# Mutating an antibody Fv against a Sphingomonadales excisionase

The surface covered on this Sphingomonadales excisionase was mostly helical, with an adjoining loop and a few strand residues.

Target: MGTTSTIEPIALPPKMAFAAIGVGVTKGYELIAAGELETFKIGRATRITTSSIKALVARRLEAQSKDAA

Starting Fv: VH: QVQLQESGPGLVKPSETLSLTCSVSGASIRSYQWIWIRQPAGKGLEWIGRFNKNGRANYNPSLRSRVTMSVDTSKNQFSLKLTSVTAADTAVYYCARDNYDLSDDKMDVYWGQGTLVTVSS VL: DIQMTQSPATLSASVGDRVSITCRASQSLFGMAAWYQQKPGKAPKLLIYKASTLASGVPSRFSGSGSGSEFTLTISSLQPDDFAIYYCQQLFDTPWTFGQGTKVEIK

Modelled complex:
């Protein structure tokens, strides 16, 4: 049993992506419109890249650290 | 101030490739999202695609097989190529920068003046 | 693709009239709609985003409403400068589609 290694997600459905950063639907789609989250389609399904989620978090932490200094 | 200027051939033959360039002054092309939109004469607007901050593009699925967008940061330009054109591709083509600053909840869109491209024999 | 249907196609009104343009989306947009004004020979200009937020420099006689699949642009007192074509746009999902436009003519 015990395997701890799986392929980490490289893209998420919108609900999961928004939940991963703790925002609701409205704020999530504002982030997409602003280009803060990157989307693509598989068929008609919209997916959000986990790299863009991580980049968003990193930018927000960097901005907070700069303001605190 | 930010200014956008479309350039390219005004006449393109059927089955050939439409190529347009948007020259940007007053802002770095790296920091923003860049859009191509077109408008056939007397008709509505059609979103072609957006070049995102991360260097990748989203395209309108109706055009995806024929469209490519790219950026040349050294020239501060972004470009559109549309292959295998027909008369249906005759339109005014606009480039635009959109910006949505979430910190102050302000959106603006700067448009170029537009350039007419006619597809004709 | 999300379809955006505007009505009316053409609207004739007098200076000072209150006019409204309606845009219906083929699904709920959660307020992710915008309105543009386009004058002859010019590029469109952003008026409203997020259904009701006025863009910078837009006169307060313009207002927007709606949150689901129906959105309205209202001009409270039509001015000669408001002769133009108006487009709605959904900002919810790619491709970000536009309505077919409403031409406002001053009598």
């Amino acid at each position: 049993m015990g395997t701890t290694s799986t392929i980490e997600p490289i893209a998420l459905p919108p609900k999961m992506a928004f939940a991963a950063i703790g925002v609701g639907v409205t704020k999530g789609y504002e982030l997409i419109a602003a280009g803060e989250l990157e989307t693509f389609k598989i068929g008609r399904a919209t997916r959000i890249t986990t790299s863009s989620i991580k980049a968003l978090v990193a930018r927000r932490l960097e901005a907070q650290s700069k303001d605190a200094a | 101030q930010v200014q956008l200027q479309e350039s390219g051939p005004g006449l393109v033959k059927p089955s050939e490739t439409l190529s347009l360039t948007c020259s940007v002054s007053g802002a770095s092309i790296r920091s923003y999202q860049w859009i191509w939109i077109r408008q056939p004469a007397g008709k509505g607007l059609e979103w072609i695609g957006r070049f995102n901050k991360n260097g990748r593009a989203n395209y309108n699925p109706s055009l995806r097989s024929r469209v490519t967008m790219s950026v040349d940061t050294s020239k501060n330009q972004f470009s559109l190529k549309l292959t295998s054109v027909t008369a249906a591709d005759t339109a005014v083509y606009y480039c635009a920068r959109d910006n949505y600053d979430l910190s102050d909840d302000k959106m603006d869109v700067y448009w170029g003046q537009g350039t007419l491209v006619t597809v004709s024999s | 693709d999300i379809q955006m249907t505007q009505s009316p196609a053409t609207l004739s009104a007098s200076v000072g009239d209150r006019v409204s343009i309606t845009c219906r989306a083929s699904q709920s947009l959660f307020g992710m709609a915008a309105w543009y004004q386009q004058k002859p020979g010019k590029a469109p200009k952003l008026l409203i985003y997020k259904a009701s937020t006025l863009a910078s420099g837009v006169p307060s006689r313009f207002s927007g409403s709606g949150s689901g699949s129906e959105f309205t642009l209202t001009i409270s007192s039509l001015q000669p400068d408001d002769f133009a074509i108006y487009y709605c746009q959904q900002l919810f999902d790619t491709p970000w589609t536009f309505g077919q436009g409403t031409k406002v003519e001053i009598k």

All structures and binding outcomes here were computed, not measured. HC and LC mark the binder's heavy and light chains, each numbered sequentially; unprefixed residues belong to the target. Each variant was built on the incumbent, the best design so far.

## Phenylalanine in place of HC Tyr100; asparagine, lysine and glutamate in place of LC Thr53, Phe92 and Thr94

The starting Fv had no reliable pose from which to read contacts. The predicted consequence of these mutations was greatly strengthened binding, and all four were carried forward.

HC Phe100 lay against Glu30, Ala33 and Ala34, LC Lys92 rested on Tyr29, and the LC Glu94 backbone hydrogen-bonded to Lys41. LC Asn53 made no steady contact. The alanine patch may have suited a ring with no hydroxyl to bury, but no mutation was tested alone.

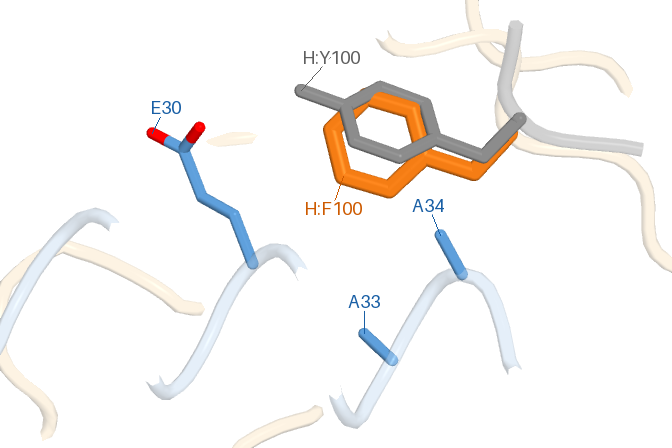
Phenylalanine (orange) in place of HC Tyr100 (gray), with target Glu30, Ala33 and Ala34 (blue). Each close-up shows one of several predicted models, with close polar atoms joined by dashes; the text follows the consensus of the predictions, so the two can differ.

## Phenylalanine in place of HC Asn52; asparagine in place of LC Lys50

HC Asn52 had grazed Glu38, while LC Lys50 had packed and salt-bridged with Glu30. This variant's modelled affinity was far below the incumbent's, and no dependable pose emerged. Short, neutral asparagine could not supply that bridge, a plausible cost.

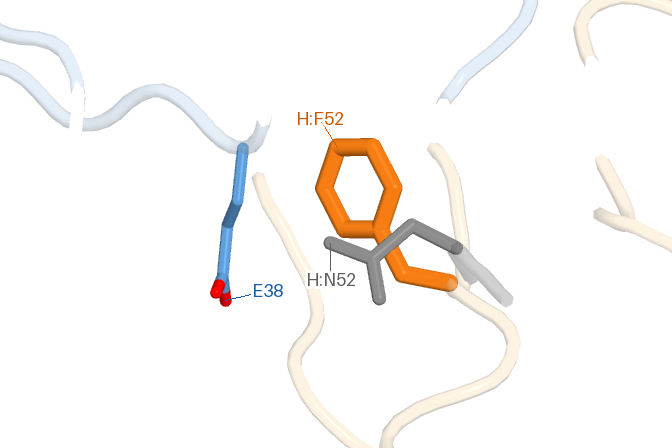
Phenylalanine in place of HC Asn52 near Glu38, overlaid on the earlier pose.

## Lysine in place of HC Leu102; glutamate in place of LC Phe30

The leucine had contacted Glu30, Leu31 and Ala34, and the phenylalanine Val25 and Tyr29. With these mutations applied, predicted binding fell sharply. Placement became uncertain, perhaps because charges had replaced two hydrophobic contacts.

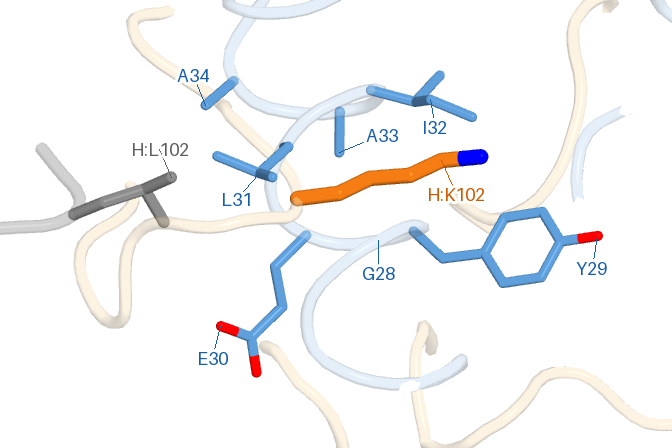
Lysine in place of HC Leu102 near Glu30, Leu31 and Ala34, overlaid on the earlier pose.

## Histidine in place of HC Arg56; lysine in place of LC Phe30

The arginine had salt-bridged to Glu38, and the phenylalanine had covered Val25 and Tyr29. The pair made the Fv bind worse in the prediction.

Histidine packed and hydrogen-bonded with Glu38, which HC Asn52 now also leaned on. Lysine still reached Val25 and Tyr29, but LC Asp93 lost its hydrogen bond to Thr46. A flexible, charged chain was probably a poor substitute for the ring.

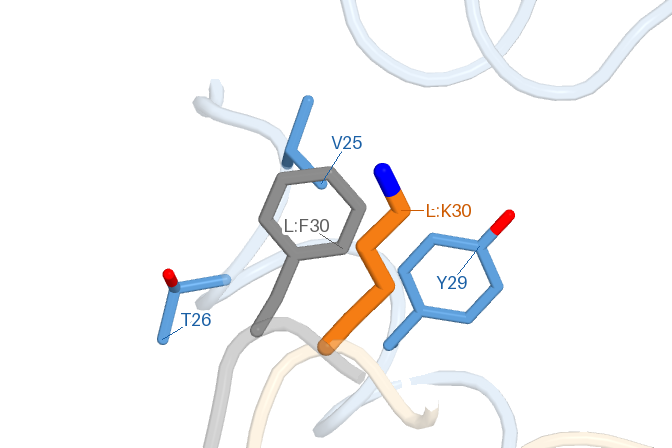
Lysine in place of LC Phe30, beside Val25, Thr26 and Tyr29.

## Histidine and leucine in place of HC Arg50 and Phe100; tryptophan in place of LC Phe30

HC Arg50 had hydrogen-bonded to the Ala33 backbone, HC Phe100 had covered the alanine patch, and LC Phe30 had met Val25 and Tyr29. The variant was expected to bind far less avidly than the incumbent. It had no settled pose; histidine may have lacked arginine's reach.

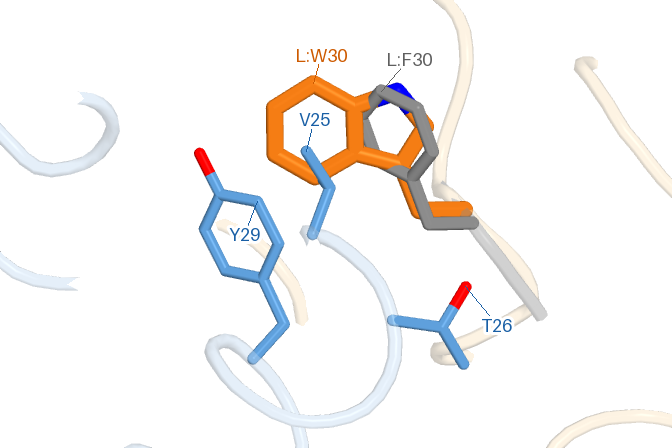
Tryptophan in place of LC Phe30 near Val25 and Tyr29, overlaid on the earlier pose.

## Glutamate in place of HC Phe100; tyrosine in place of LC Lys92

The phenylalanine had touched Glu30, Ala33 and Ala34, and the lysine Tyr29. The computed consequence was severely weakened binding, without a reliable pose. A carboxylate beside Glu30 and two methyl groups was likely unfavorable.

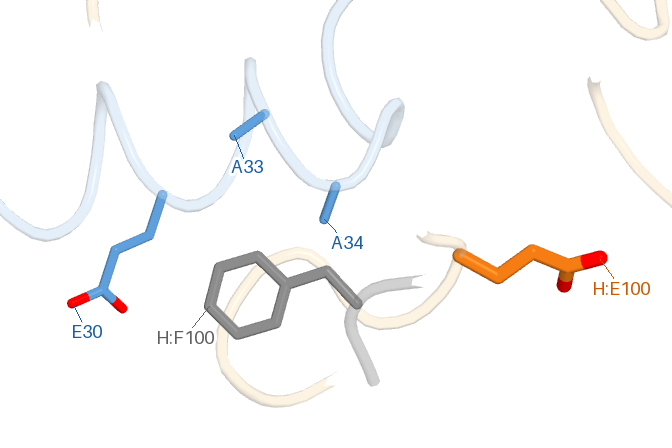
Glutamate in place of HC Phe100 near Glu30, Ala33 and Ala34, overlaid on the earlier pose.

## Threonine and asparagine in place of HC Arg56 and Leu102

The arginine had paired with Glu38, and the leucine had nestled against Glu30, Leu31 and Ala34. Predicted affinity was much lower than the incumbent's. Contacts were unreadable, but asparagine, though similar in size, probably could not replace leucine's nonpolar surface.

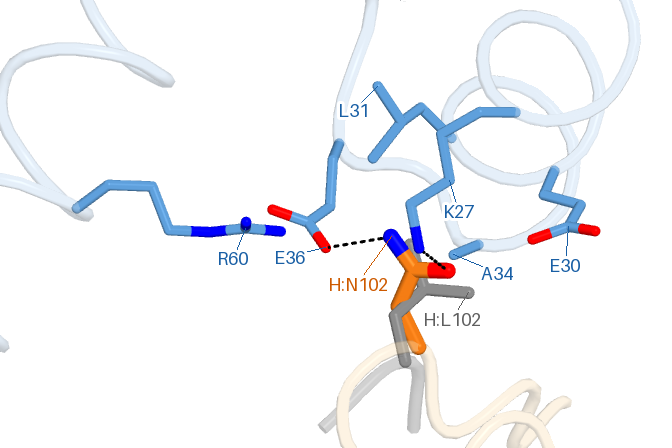
Asparagine in place of HC Leu102, with Glu30, Leu31 and Ala34.

## Serine and methionine in place of HC Arg50 and Asn52; tyrosine and aspartate in place of LC Asp93 and Glu94

HC Arg50 had bonded to the Ala33 backbone, and HC Asn52 had brushed Glu38. Both LC residues had engaged Lys41, with LC Asp93 also reaching Thr46. Once mutated, modelled binding dropped steeply and the pose was unresolved, possibly because several polar anchors went together.

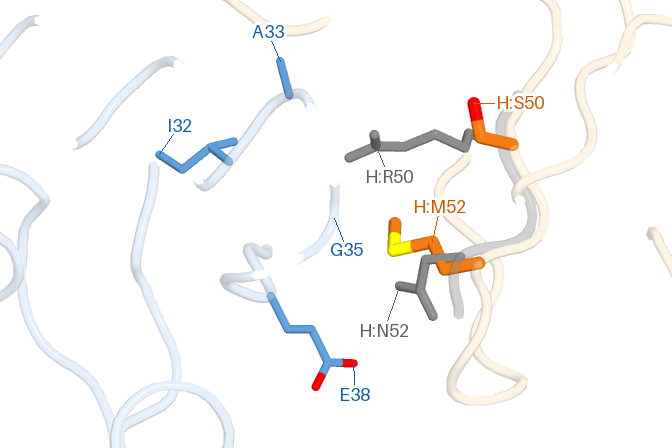
Serine and methionine in place of HC Arg50 and Asn52 near target Ala33 and Glu38, overlaid on the earlier pose.

## Isoleucine and glutamine in place of LC Phe30 and Lys50

The ring had rested on Val25 and Tyr29, and the lysine had bridged to Glu30. These mutations made the Fv a much poorer predicted binder, with no trustworthy placement. Aromatic shape, positive charge or both may have mattered.

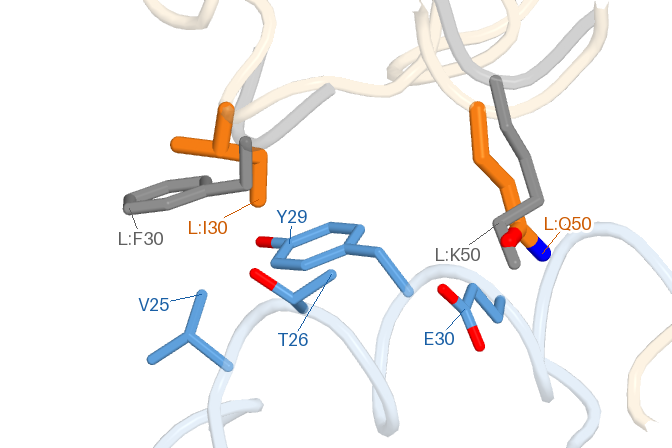
Isoleucine and glutamine in place of LC Phe30 and Lys50, with target Val25, Tyr29 and Glu30.

## Proline, phenylalanine, methionine and glycine in place of LC Phe30, Lys50, Leu91 and Asp93

In order, the old residues had contacted Val25 and Tyr29; Glu30; Ala33, marginally; and Lys41 and Thr46. The variant was expected to bind far less tightly than the incumbent. No clear pose formed, plausibly because a ring and both LC salt bridges were removed.

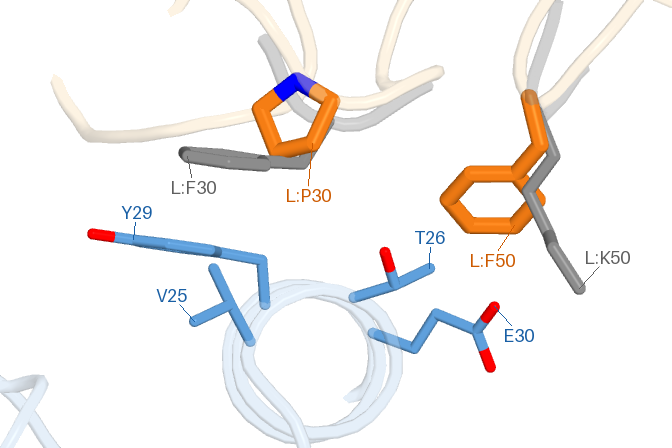
Proline and phenylalanine in place of LC Phe30 and Lys50 near target Tyr29 and Glu30, overlaid on the earlier pose.

## Asparagine in place of HC Gln33; alanine in place of LC Lys92

The glutamine had hydrogen-bonded to the Ala33 backbone, and the lysine had lain against Tyr29. The predicted consequence was much weaker binding and an uncertain pose. Either shortened side chain may have failed to reach its partner.

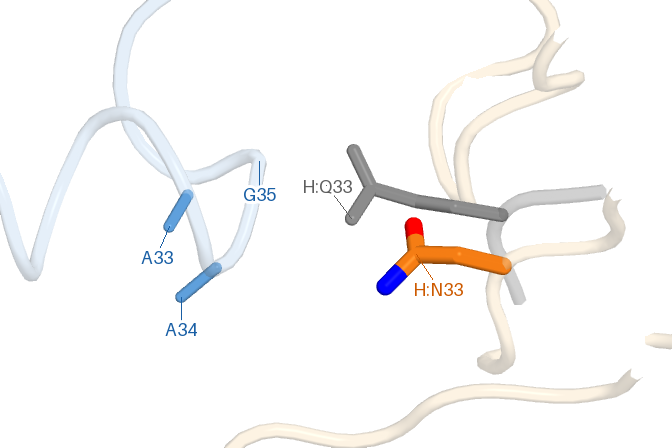
Asparagine in place of HC Gln33, beside Ala33, Ala34 and Gly35.

## Proline and phenylalanine in place of LC Glu94 and Trp96

The glutamate's backbone had bonded to Lys41, and the tryptophan had pressed on Ala33. Computed affinity was higher than the incumbent's, and both mutations were kept.

Proline only skimmed Thr39 and Lys41, phenylalanine made no steady contact, and HC Gln33 shifted its bond to the Ala34 backbone. These contacts did not explain the gain, though proline may have stiffened the loop.

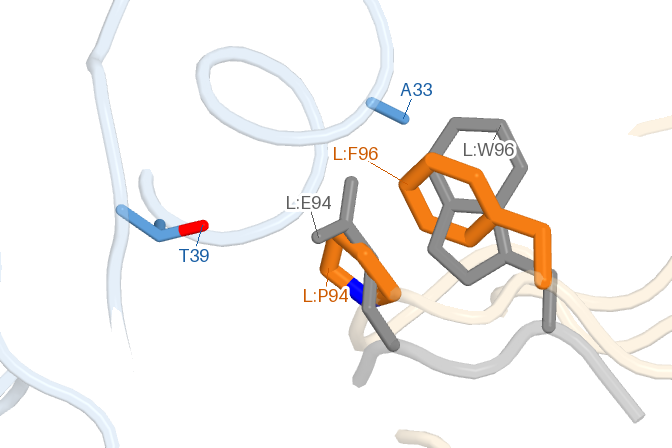
Proline and phenylalanine in place of LC Glu94 and Trp96, with target Ala33 and Thr39.

## Threonine and glycine in place of HC Gln33 and Asp98; tyrosine and tryptophan in place of LC Leu91 and Lys92

The glutamine had bonded to the Ala34 backbone, the aspartate and leucine had grazed Ala33, and the lysine had met Tyr29. With these applied, predicted binding plunged, leaving no credible pose. The added rings may have crowded the helix.

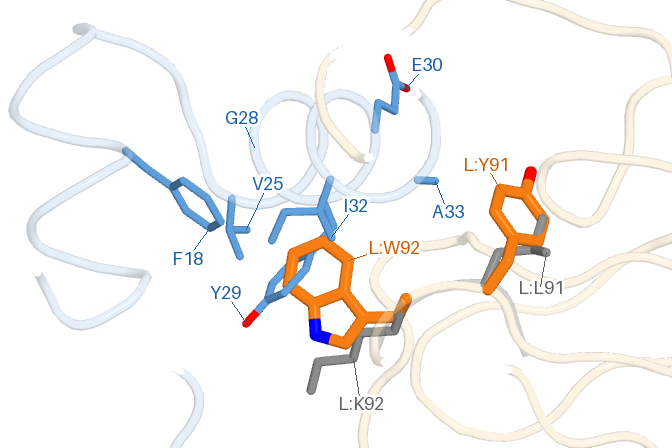
Tyrosine and tryptophan in place of LC Leu91 and Lys92 near target Tyr29 and Ala33, overlaid on the earlier pose.

## Methionine in place of HC Ile29; aspartates in place of HC Arg56 and Ser103

Only the arginine had made steady contact, packing and salt-bridging with Glu38. The mutations made the Fv bind better in the model, and all three were carried forward.

HC Asp103 bridged to Arg60, HC Asn52 settled on Gly35, and HC Gln33 moved its bond back to Ala33 while packing against Ala34. HC Met29 stayed out of steady contact. These gains may have outweighed repulsion where HC Asp56 pressed against Glu38.

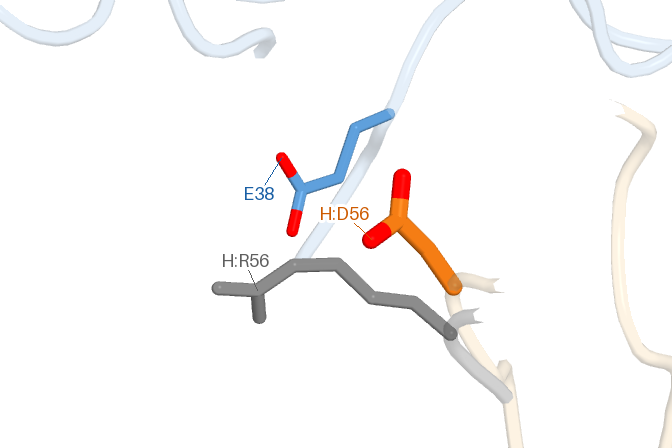
Aspartate in place of HC Arg56, beside Glu38.

## Glycine and leucine in place of HC Gln33 and Asp98; serine in place of LC Phe30

The glutamine had touched Ala34 and bonded to the Ala33 and Gly35 backbones, the aspartate had brushed Ala33, and the ring had covered Val25 and Tyr29. The variant was expected to bind far less avidly than the incumbent.

Glycine and leucine scarcely reached the alanine patch, and serine kept only Tyr29. The second HC binding loop lost contacts with Gly35, Glu36 and Arg59, and HC Lys53 approached like-charged Arg59. New bonds to Lys27 from HC Leu102 and HC Asp105 apparently could not compensate.

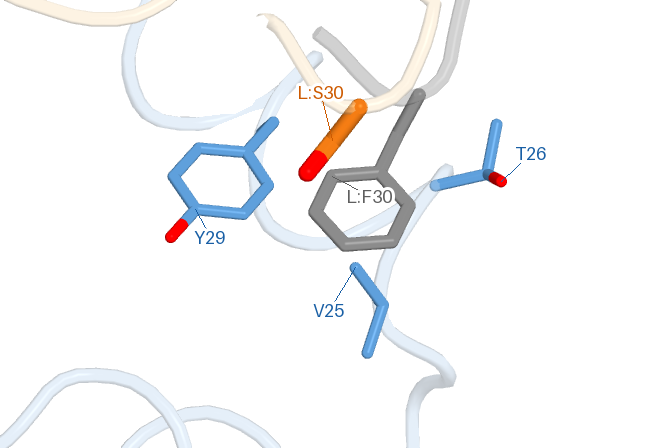
Serine in place of LC Phe30, with Val25, Thr26 and Tyr29.

## Tyrosine, aspartate and proline in place of HC Asn58, Phe100 and Asp103; phenylalanine in place of LC Lys50

In order, these had hydrogen-bonded to Thr39, covered the alanine patch, and salt-bridged to Arg60 and to Glu30. The modelled consequence was greatly weakened binding. No firm pose remained, probably because so many anchors changed at once.

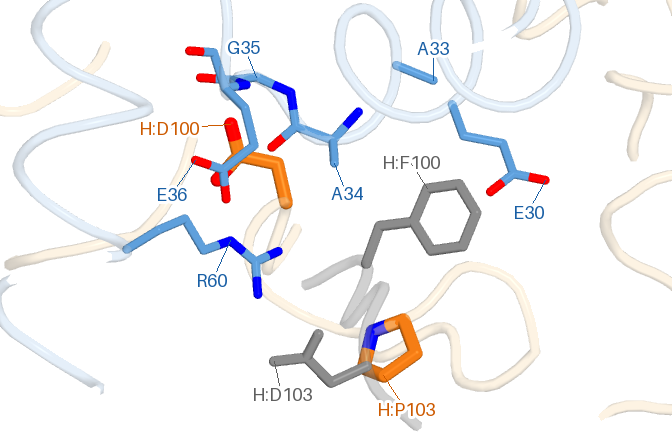
Aspartate and proline in place of HC Phe100 and Asp103 near target Glu30, Ala34 and Arg60, overlaid on the earlier pose.

## What the predictions favored

The best design carried HC Met29, Asp56, Phe100 and Asp103 with LC Asn53, Lys92, Pro94 and Phe96. It was predicted to bind far better than the start, with moderate confidence in its interface.

Final Fv: VH: QVQLQESGPGLVKPSETLSLTCSVSGASMRSYQWIWIRQPAGKGLEWIGRFNKNGDANYNPSLRSRVTMSVDTSKNQFSLKLTSVTAADTAVYYCARDNFDLDDDKMDVYWGQGTLVTVSS VL: DIQMTQSPATLSASVGDRVSITCRASQSLFGMAAWYQQKPGKAPKLLIYKASNLASGVPSRFSGSGSGSEFTLTISSLQPDDFAIYYCQQLKDPPFTFGQGTKVEIK

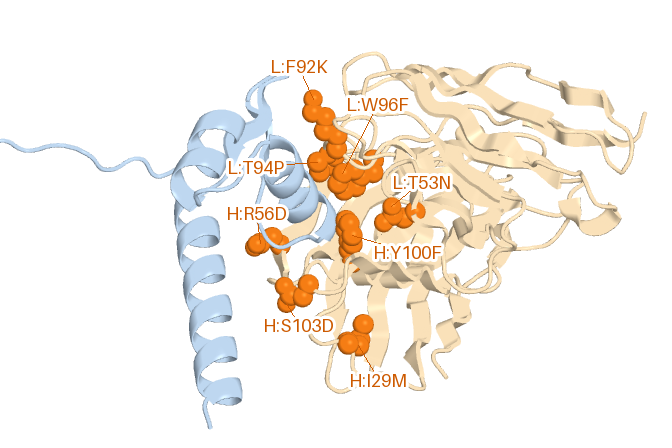
The final complex, with the target pale blue, the binder pale orange and mutated side chains as orange spheres.

The predictions favored nonpolar cover for the helix: HC Phe100 and HC Leu102 around Ala34, and LC Phe30 on Val25 and Tyr29, with the long chains of LC Met32 and LC Lys92 alongside. Around this core they favored complementary charges, pairing LC Lys50 with Glu30, LC Asp93 with Lys41, HC Lys53 with Glu36 and HC Asp103 with Arg60. Polar HC Gln33, Arg50 and Asn58 hydrogen-bonded to the target's backbone, whereas the Glu38 salt bridge was dispensable.

Variants that made the hydrophobic positions polar, replaced LC Phe30, neutralized LC Lys50, or shortened HC Gln33 or HC Arg50 were all disfavored. Because mutations always came in groups, each single-position preference remained an inference.